The surface this nanobody covers is mostly a face of beta strands, rich in phenylalanine, methionine and valine, with charged residues toward its edges. It belongs to a threonine/serine exporter-like N-terminal domain-containing protein from Lachnospiraceae.

Target sequence: MENEDKKVLDLSMEAGRILLDAGAEIFRVEETIKRIAMAFGIEKCSPFVMSTGIFLTAENEEGEMYASVKHIPIQGAKLHRIAAVNQLSREIVEGKYTIEEAEKKTGRN

Starting nanobody: EVQLVESGGGLVRAGGSLRLSCAASLRPSSSYVYLFGWFRQDPGKEREFVAAISWNGGSTSYPDSVKGRFTISKDNARNAVYLQMNNLKPEDTAVYYCAVVVVRRGTLERSAYWGQGTQVTVSS

Predicted complex (target, then binder):
């Protein structure tokens, strides 16, 4: 039903995962997840980083709740990955990409 | 407040299986969303995520280290979650904790509750 909302939340979670895996501060990870979700129309979003997991709940315009958890492997800080995701996040907030385009940008290639 | 009680831990040989249970003292409400998880911790190390399940949709998540060997499941009638652990390895030895994240709809206020843990020891 809300396949597009799931795509938005998956994108937000992947950005958060990359940041956390790269050693970003938890506050920044949660803020980035919220900003990306909001940019694509999901304004009620509650990320919660807990150990090596990111717990995400969100509520769409129709009041439907979504919940997801993603594991983050422990790795050292990688500043270039942090900078890349931060730049992508800014461009998303500016409206530069569709959800599909943003998904490709979070891929390794 | 929510209380979580783990059980099912113990000593098992490598290659064996265990099933952990987590009973929750809560009455699920449509006003809240619930995410249950299992975590584990060796002394002196940070707690590690092991498995999670969303209560509403039943979706699950696992790290690569346990994927294919561990399965989280839920029982709505008993307000319980389970962790089936197969093909256990010595590196799975840890205290295993159940946790729940409870999020209120609308406001998105959140709370997290932890169980007291159950020891799992895998001998070679």
């Amino acid at each position: 039903m809300e396949n597009e909302d799931k795509k938005v939340l998956d994108l937000s979670m992947e950005a958060g995962r990359i940041l956390l895996d790269a050693g970003a501060e938890i506050f920044r990870v949660e803020e980035t997840i919220k900003r990306i979700a909001m940019a694509f129309g999901i304004e009620k979003c509650s990320p919660f980083v807990m150990s090596t997991g990111i717990f995400l709940t969100a509520e769409n315009e129709e009041g439907e709740m979504y919940a997801s958890v993603k594991h983050i492997p422990i790795q050292g800080a990688k500043l270039h990955r942090i900078a890349a995701v931060n730049q992508l996040s800014r461009e998303i907030v500016e409206g530069k990409y569709t959800i599909e385009e943003a998904e490709k940008k979070t891929g390794r290639n | 407040e929510v209380q979580l009680v783990e059980s099912g831990g113990g000593l098992v040989r490598a290659g064996g299986s265990l099933r952990l249970s987590c009973a929750a003292s809560l009455r699920p409400s449509s006003s809240y969303v619930y995410l249950f998880g299992w975590f584990r911790q060796d002394p002196g190390k940070e707690r590690e995520f092991v498995a999670a399940i969303s209560w509403n949709g039943g979706s699950t998540s696992y790290p690569d280290s346990v994927k294919g060997r561990f399965t989280i499941s839920k029982d709505n009638a008993r307000n319980a979650v389970y962790l089936q652990m197969n093909n256990l390895k010595p590196e799975d030895t840890a205290v295993y904790y159940c946790a729940v994240v409870v999020v209120r709809r609308g406001t998105l206020e959140r709370s997290a509750y932890w169980g007291q843990g159950t020891q799992v020891t895998v001998s070679s």

Residues are numbered sequentially along each chain, without an antibody numbering scheme. All structures and binding changes here are computed, not measured. Each candidate is compared with the reference, the best design up to that point, and every replacement is in the binder.

## Position 61

What does phenylalanine in place of Ser61, in CDR2, do?

Prediction: Affinity rises. The serine touches target Val69 and hydrogen-bonds to its backbone. The ring gives up that bond but lies against both Ser68 and Val69 of the target, and the broader cover probably repays the loss. Phe61 joins the reference.

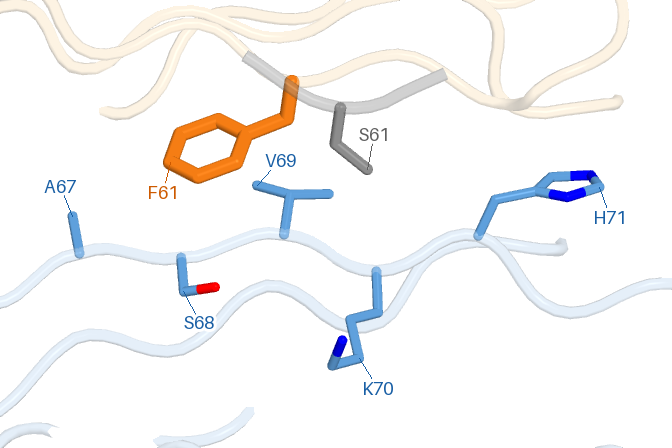
Phenylalanine (orange) in place of Ser61 (gray), with target residues Ala67 to His71 in blue. The close-ups each come from a single predicted structure, whose polar contacts are dashed; the text goes by what most predictions agree on, which may be fewer bonds.

## Positions 54 and 61

How does CDR2 fare with glycine in place of Ser54 and threonine in place of Phe61?

Prediction: Affinity falls sharply, and no reliable complex emerges. Ser54 only grazes target Ala67, while Phe61 covers target Ser68 and Val69. A looser loop or the missing ring could be responsible.

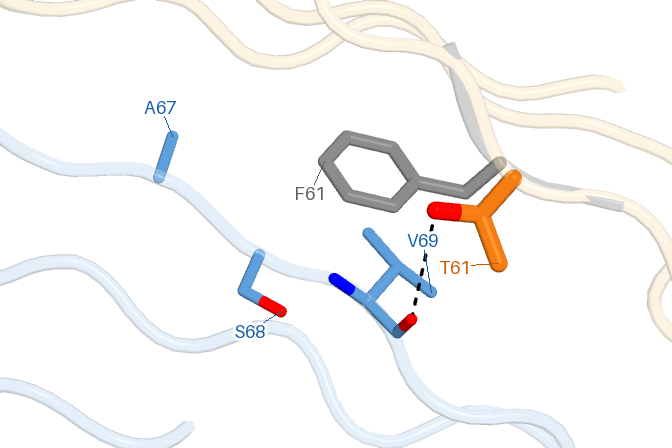
Threonine in place of Phe61, near target Ala67, Ser68 and Val69.

## Positions 52 and 112

What about threonine in place of Ala52 in CDR2, with arginine in place of Ala112 in CDR3?

Prediction: The effect is strongly negative, leaving the binder's placement uncertain. Ala52 meets target Phe55 and Val69, and Ala112 meets target Phe48 and Met50. Either larger, more polar replacement may fit poorly in these greasy surroundings.

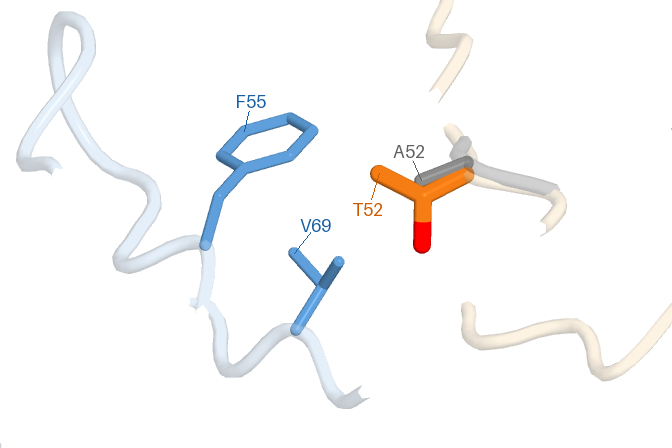
Threonine in place of Ala52, overlaid on the reference pose beside target Phe55 and Val69.

## Positions 61 and 103

What follows from arginine in place of Phe61 and histidine in place of Val103, in CDR3?

Prediction: Affinity drops steeply, with no dependable binding arrangement. Both replacements put polar groups where nonpolar ones touched the target, at Ser68 and Val69 for the ring and Thr57 for the valine. Their effects cannot be separated.

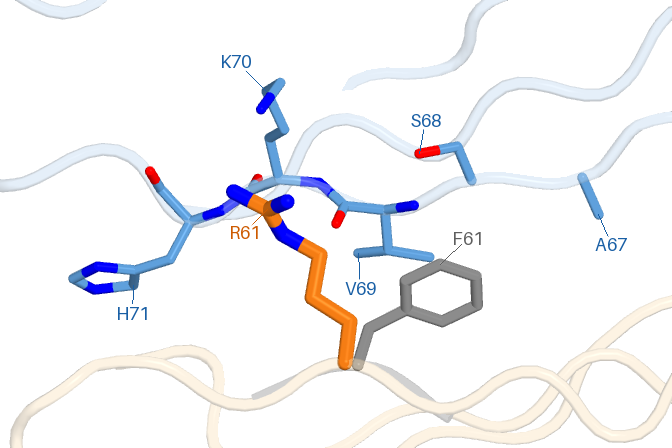
Arginine in place of Phe61, overlaid on the reference pose beside target Ala67 to His71.

## Position 108

What does tyrosine in place of Leu108 do in CDR3?

Prediction: Affinity holds about level. Leucine lies along target Lys44, Cys45 and Ser46. Tyrosine also reaches target Thr57, Ala58 and Glu59, trading a backbone hydrogen bond with Ser46 for a bond to Ala58's backbone. Shifts elsewhere may offset the added reach, and leucine stays.

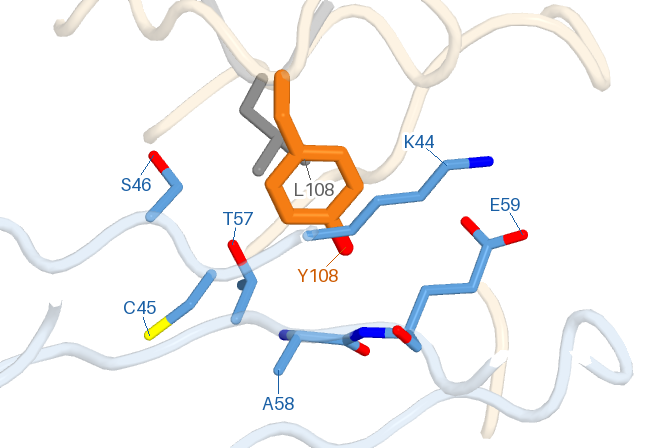
Tyrosine in place of Leu108, with target Lys44 to Ser46 and Thr57 to Glu59.

## Position 101

How does aspartate in place of Val101, in CDR3, fare?

Prediction: A large fall in affinity comes with an unresolved pose. The valine nestles among target Phe48, Met50 and Phe55. Burying a charge there, without a partner to compensate for lost water, is probably costly.

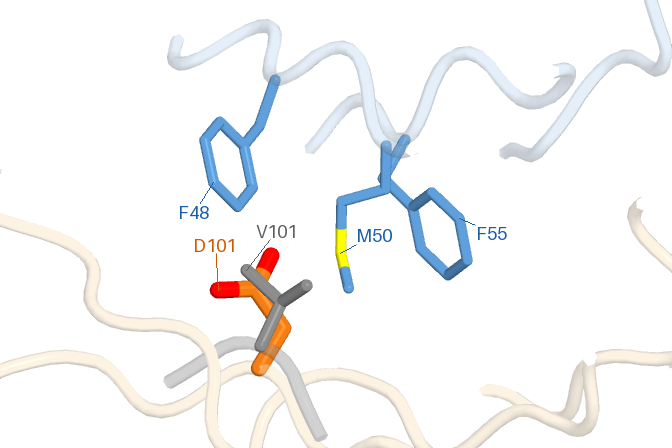
Aspartate in place of Val101, overlaid on the reference pose beside target Phe48, Met50 and Phe55.

## Position 108 again

And methionine in place of Leu108?

Prediction: The effect is positive. Methionine keeps leucine's contacts, including the backbone hydrogen bond to target Ser46 that tyrosine lost, and extends to target Thr57 and Ala58. Its flexible chain seems to add reach with little disturbance. Met108 is carried forward.

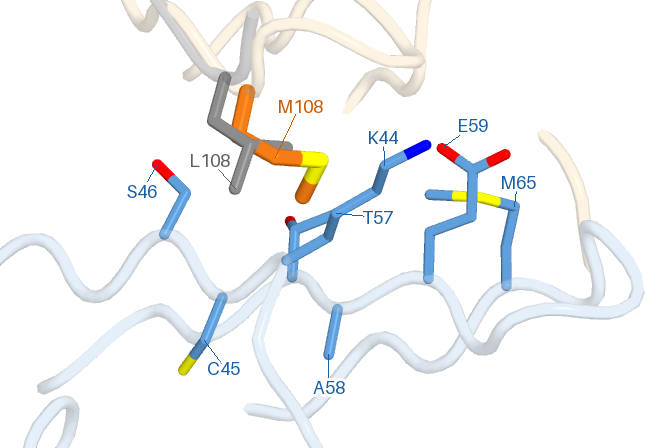
Methionine in place of Leu108, with target Lys44 to Ser46, Thr57 to Glu59 and Met65.

## Positions 105 and 106

What happens in CDR3 with isoleucine in place of Arg105 and phenylalanine in place of Gly106?

Prediction: Affinity falls. Isoleucine still touches target Met65 but loses arginine's salt bridge to target Glu59 and hydrogen bond to the backbone of target Gly63. Phenylalanine drops glycine's backbone bond to Glu59 and merely brushes target Lys44. These polar losses plausibly explain the decline.

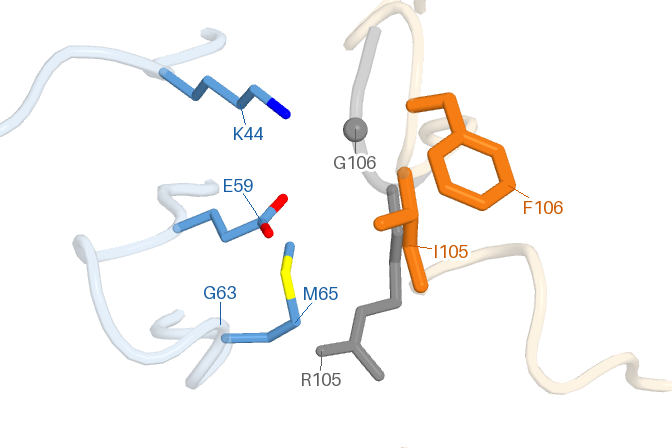
Isoleucine and phenylalanine in place of Arg105 and Gly106, near target Lys44, Glu59, Gly63 and Met65.

## Positions 35 and 54

What comes of glycine in place of Leu35, in CDR1, and alanine in place of Ser54?

Prediction: The effect is heavily negative, and the model cannot settle on a complex. Glycine removes a side chain resting on target Phe55 and Ala67, possibly leaving a cavity. Ser54 has little contact to lose, but its replacement may matter too.

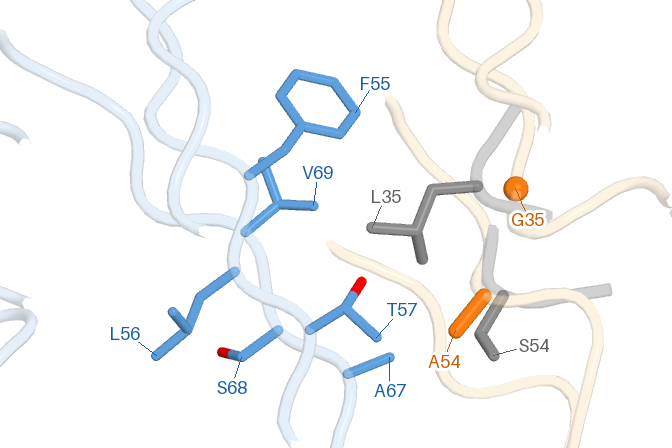
Glycine and alanine in place of Leu35 and Ser54, overlaid on the reference pose beside target Phe55 to Thr57 and Ala67 to Val69.

## Position 103

What does threonine in place of Val103 do?

Prediction: Affinity plunges, and the docking becomes unreliable. Valine touches target Thr57, and threonine has nearly the same shape, with a hydroxyl for a methyl. The spot may need to stay nonpolar, though that contact hardly explains so large an effect.

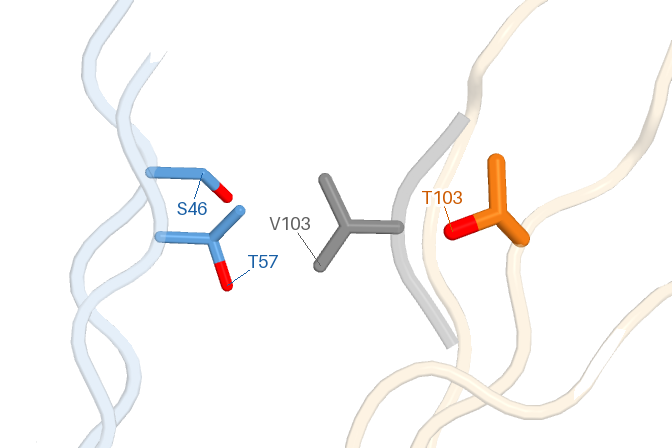
Threonine in place of Val103, overlaid on the reference pose beside target Ser46 and Thr57.

## Position 101 again

How about histidine in place of Val101?

Prediction: This candidate's affinity falls. Histidine keeps target Phe48 but loses Met50 and Phe55, and the binder's Phe49 loses a backbone bond to target Thr52. Like aspartate, it appears too polar for this patch.

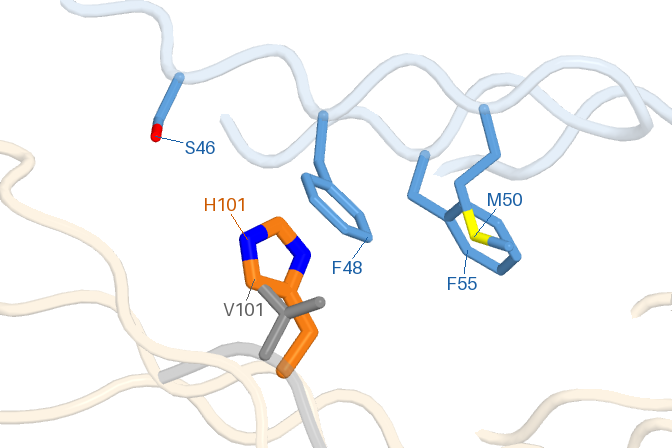
Histidine in place of Val101, with target Ser46, Phe48, Met50 and Phe55.

## Position 106

What is the effect of glutamine in place of Gly106?

Prediction: Affinity is essentially unchanged, so glycine remains. The backbone bond to target Glu59 disappears and glutamine only skims target Lys44, while the binder's Glu46 and Arg47 gain hydrogen bonds to target Ser51 and Thr52. The glycine's bond seems dispensable, or at least replaceable.

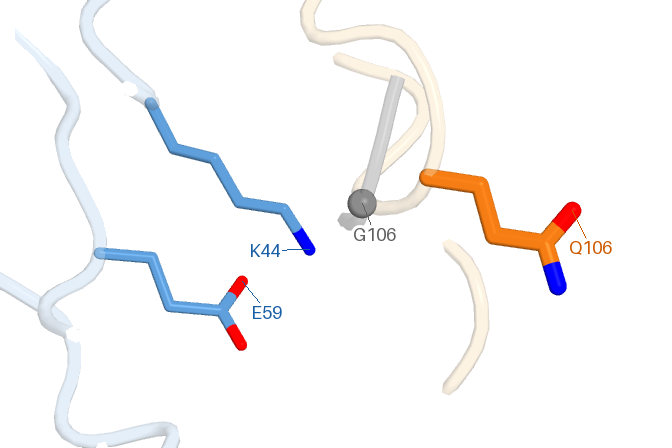
Glutamine in place of Gly106, near target Lys44 and Glu59.

## Positions 101 and 110

How does CDR3 respond to tyrosine in place of Val101 and phenylalanine in place of Arg110?

Prediction: The effect is markedly negative. Tyrosine gains hydrogen bonding to target Ser46 but leaves target Met50. Phenylalanine retains target Phe48 while forfeiting arginine's salt bridge to target Glu30 and bond to the backbone of target Pro47. That lost anchor is a likely contributor, though tyrosine may also hurt.

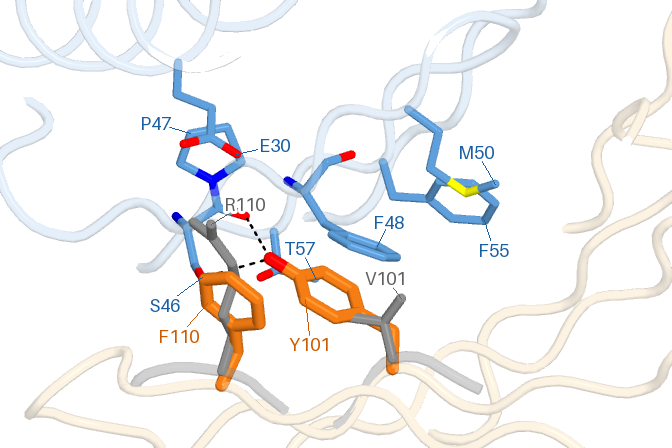
Tyrosine and phenylalanine in place of Val101 and Arg110, with target Glu30, Ser46 to Phe48, Met50, Phe55 and Thr57.

## Positions 33 and 101

What about tyrosine in place of Val33, in CDR1, with isoleucine in place of Val101?

Prediction: Affinity goes up. Tyrosine keeps valine's contacts with target Thr57 and Met65 and adds Ala67. Isoleucine loses target Met50 but keeps a nonpolar side chain against Phe48 and Phe55. The credit cannot be divided, and both enter the reference.

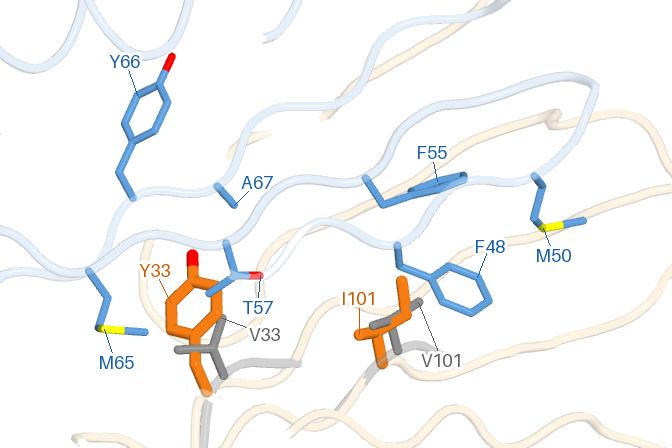
Tyrosine and isoleucine in place of Val33 and Val101, with target Phe48, Met50, Phe55, Thr57 and Met65 to Ala67.

## Positions 33 and 61

What happens with tryptophan in place of both Tyr33 and Phe61?

Prediction: The effect is roughly neutral. Trp33 adds target Tyr66, Trp61 covers the same target stretch as phenylalanine, and the binder's Val103 slips off target Ser46. Larger rings appear to fit without net benefit, so the reference stands.

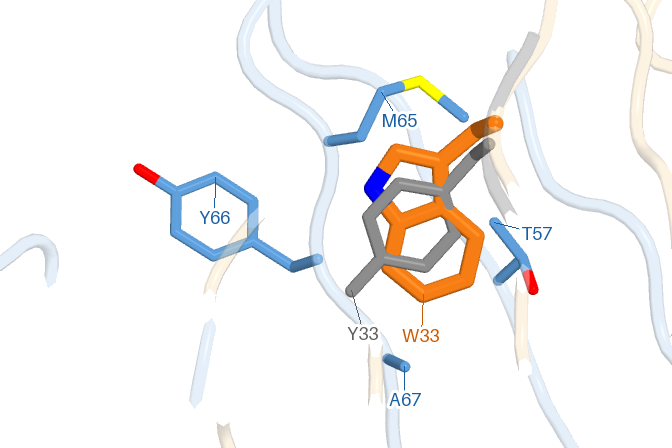
Tryptophan in place of Tyr33, with target Thr57 and Met65 to Ala67.

## Positions 28 and 112

What do phenylalanine in place of Pro28, in CDR1, and valine in place of Ala112 bring?

Prediction: A rise in affinity. Neither residue at position 28 steadily touches the target, and valine meets target Phe48 as alanine did. Elsewhere, the binder's Tyr33 gains target Tyr66 and a hydrogen bond to the backbone of target Ala67, which Leu35 also touches again. The benefit may therefore be indirect. Both replacements are kept.

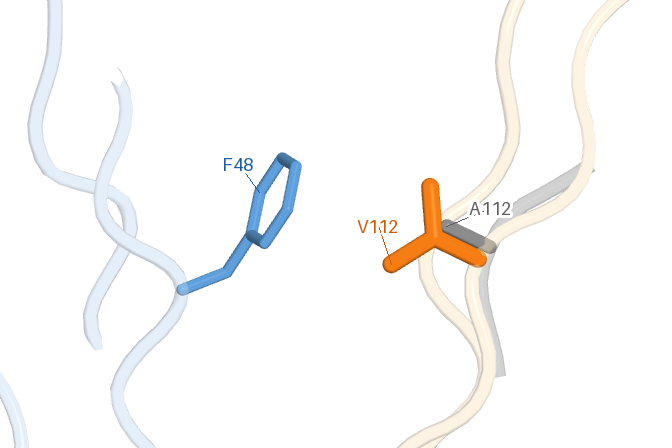
Valine in place of Ala112, beside target Phe48.

## Position 35

How does isoleucine in place of Leu35 compare?

Prediction: Affinity declines. Isoleucine keeps target Ala67 but misses Phe55, and the binder's Tyr33 loses its bond to Ala67. Since these side chains are isomers, shape is the likely cause: isoleucine branches closer to the backbone.

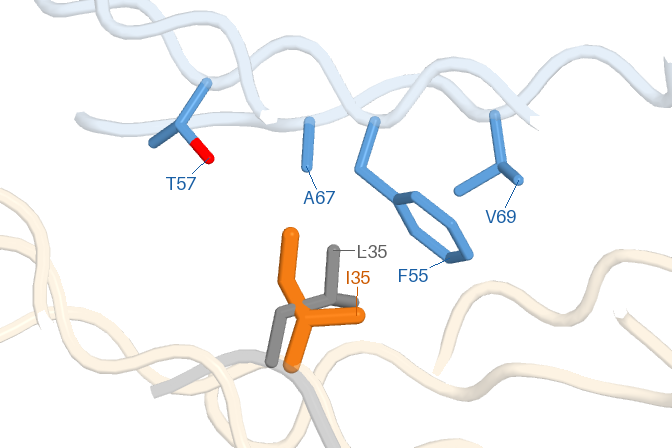
Isoleucine in place of Leu35, with target Phe55, Thr57, Ala67 and Val69.

## Positions 61 and 110

What results from tyrosine in place of both Phe61 and Arg110?

Prediction: The effect is negative. Tyr110 hydrogen-bonds to target Glu30, but the salt bridge and the bond to target Pro47 are gone. Tyr61 shifts from target Ser68 to Ala67 and bonds to its backbone, while the binder's Tyr33 loses its own bond there. Either change could be costly.

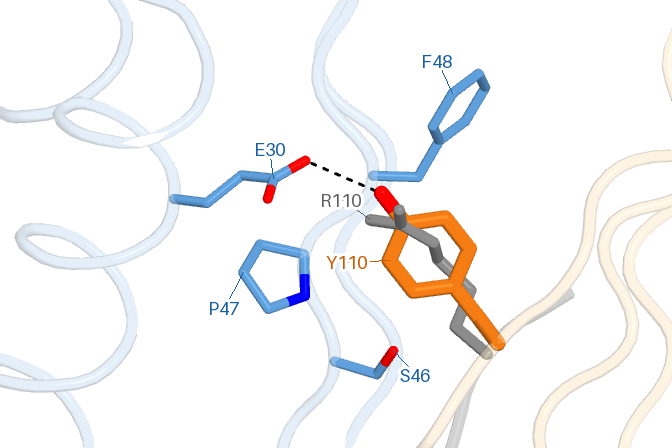
Tyrosine in place of Arg110, with target Glu30 and Ser46 to Phe48.

## Positions 33 and 110

What about valine in place of Tyr33 and phenylalanine in place of Arg110?

Prediction: Affinity falls a long way. Valine retains only target Met65 of tyrosine's contacts. Phenylalanine lies against target Pro47 and Phe48 but cannot pair with Glu30. The binder's Arg105 regains a salt bridge to target Glu59, apparently too little to offset the combined losses.

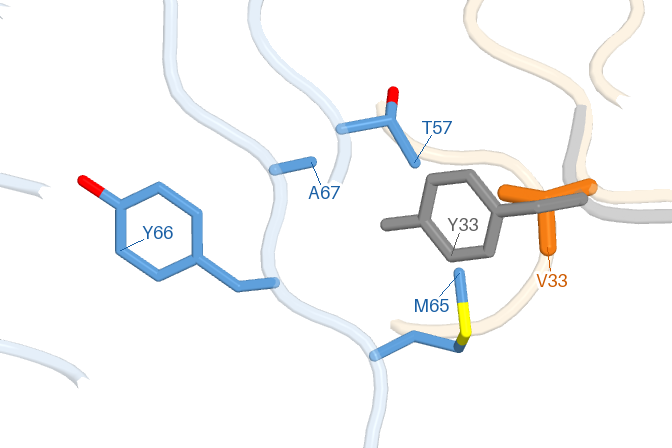
Valine in place of Tyr33, with target Thr57 and Met65 to Ala67.

## What this target favors

The best design carries Phe28, Tyr33, Phe61, Ile101, Met108 and Val112. Its predicted binding is far stronger than the start's, with a confidently modelled interface.

Final sequence: EVQLVESGGGLVRAGGSLRLSCAASLRFSSSYYYLFGWFRQDPGKEREFVAAISWNGGSTFYPDSVKGRFTISKDNARNAVYLQMNNLKPEDTAVYYCAVIVVRRGTMERSVYWGQGTQVTVSS

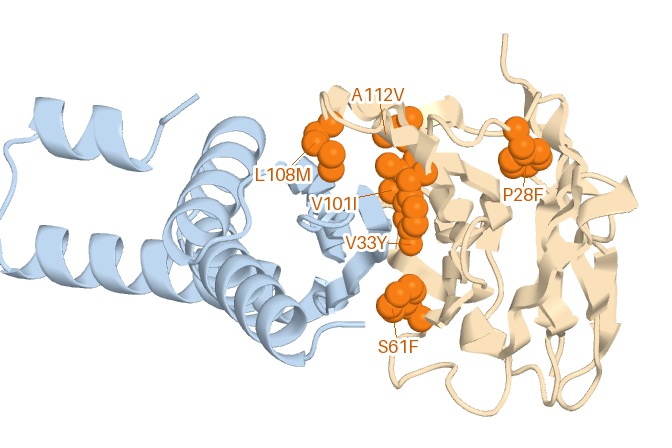
The final complex, with the target pale blue, the binder pale orange and side chains that differ from the start as orange spheres.

The predictions favor nonpolar cover over target Phe48, Met50 and Phe55, supplied by the binder's Leu35, Ile101 and Val112 and framework residues Phe39, Phe49 and Trp114. They also favor aromatic rings at binder positions 33 and 61, along target Met65 to Val69, and a flexible methionine at 108 spanning the strands around target Ser46 and Thr57.

At the edges, they favor keeping Arg110 against target Glu30 and Arg105 near target Gly63, although neither arginine was replaced alone. They argue against polar side chains at binder positions 101 and 103, isoleucine at 35, and trading those arginines for uncharged bulk.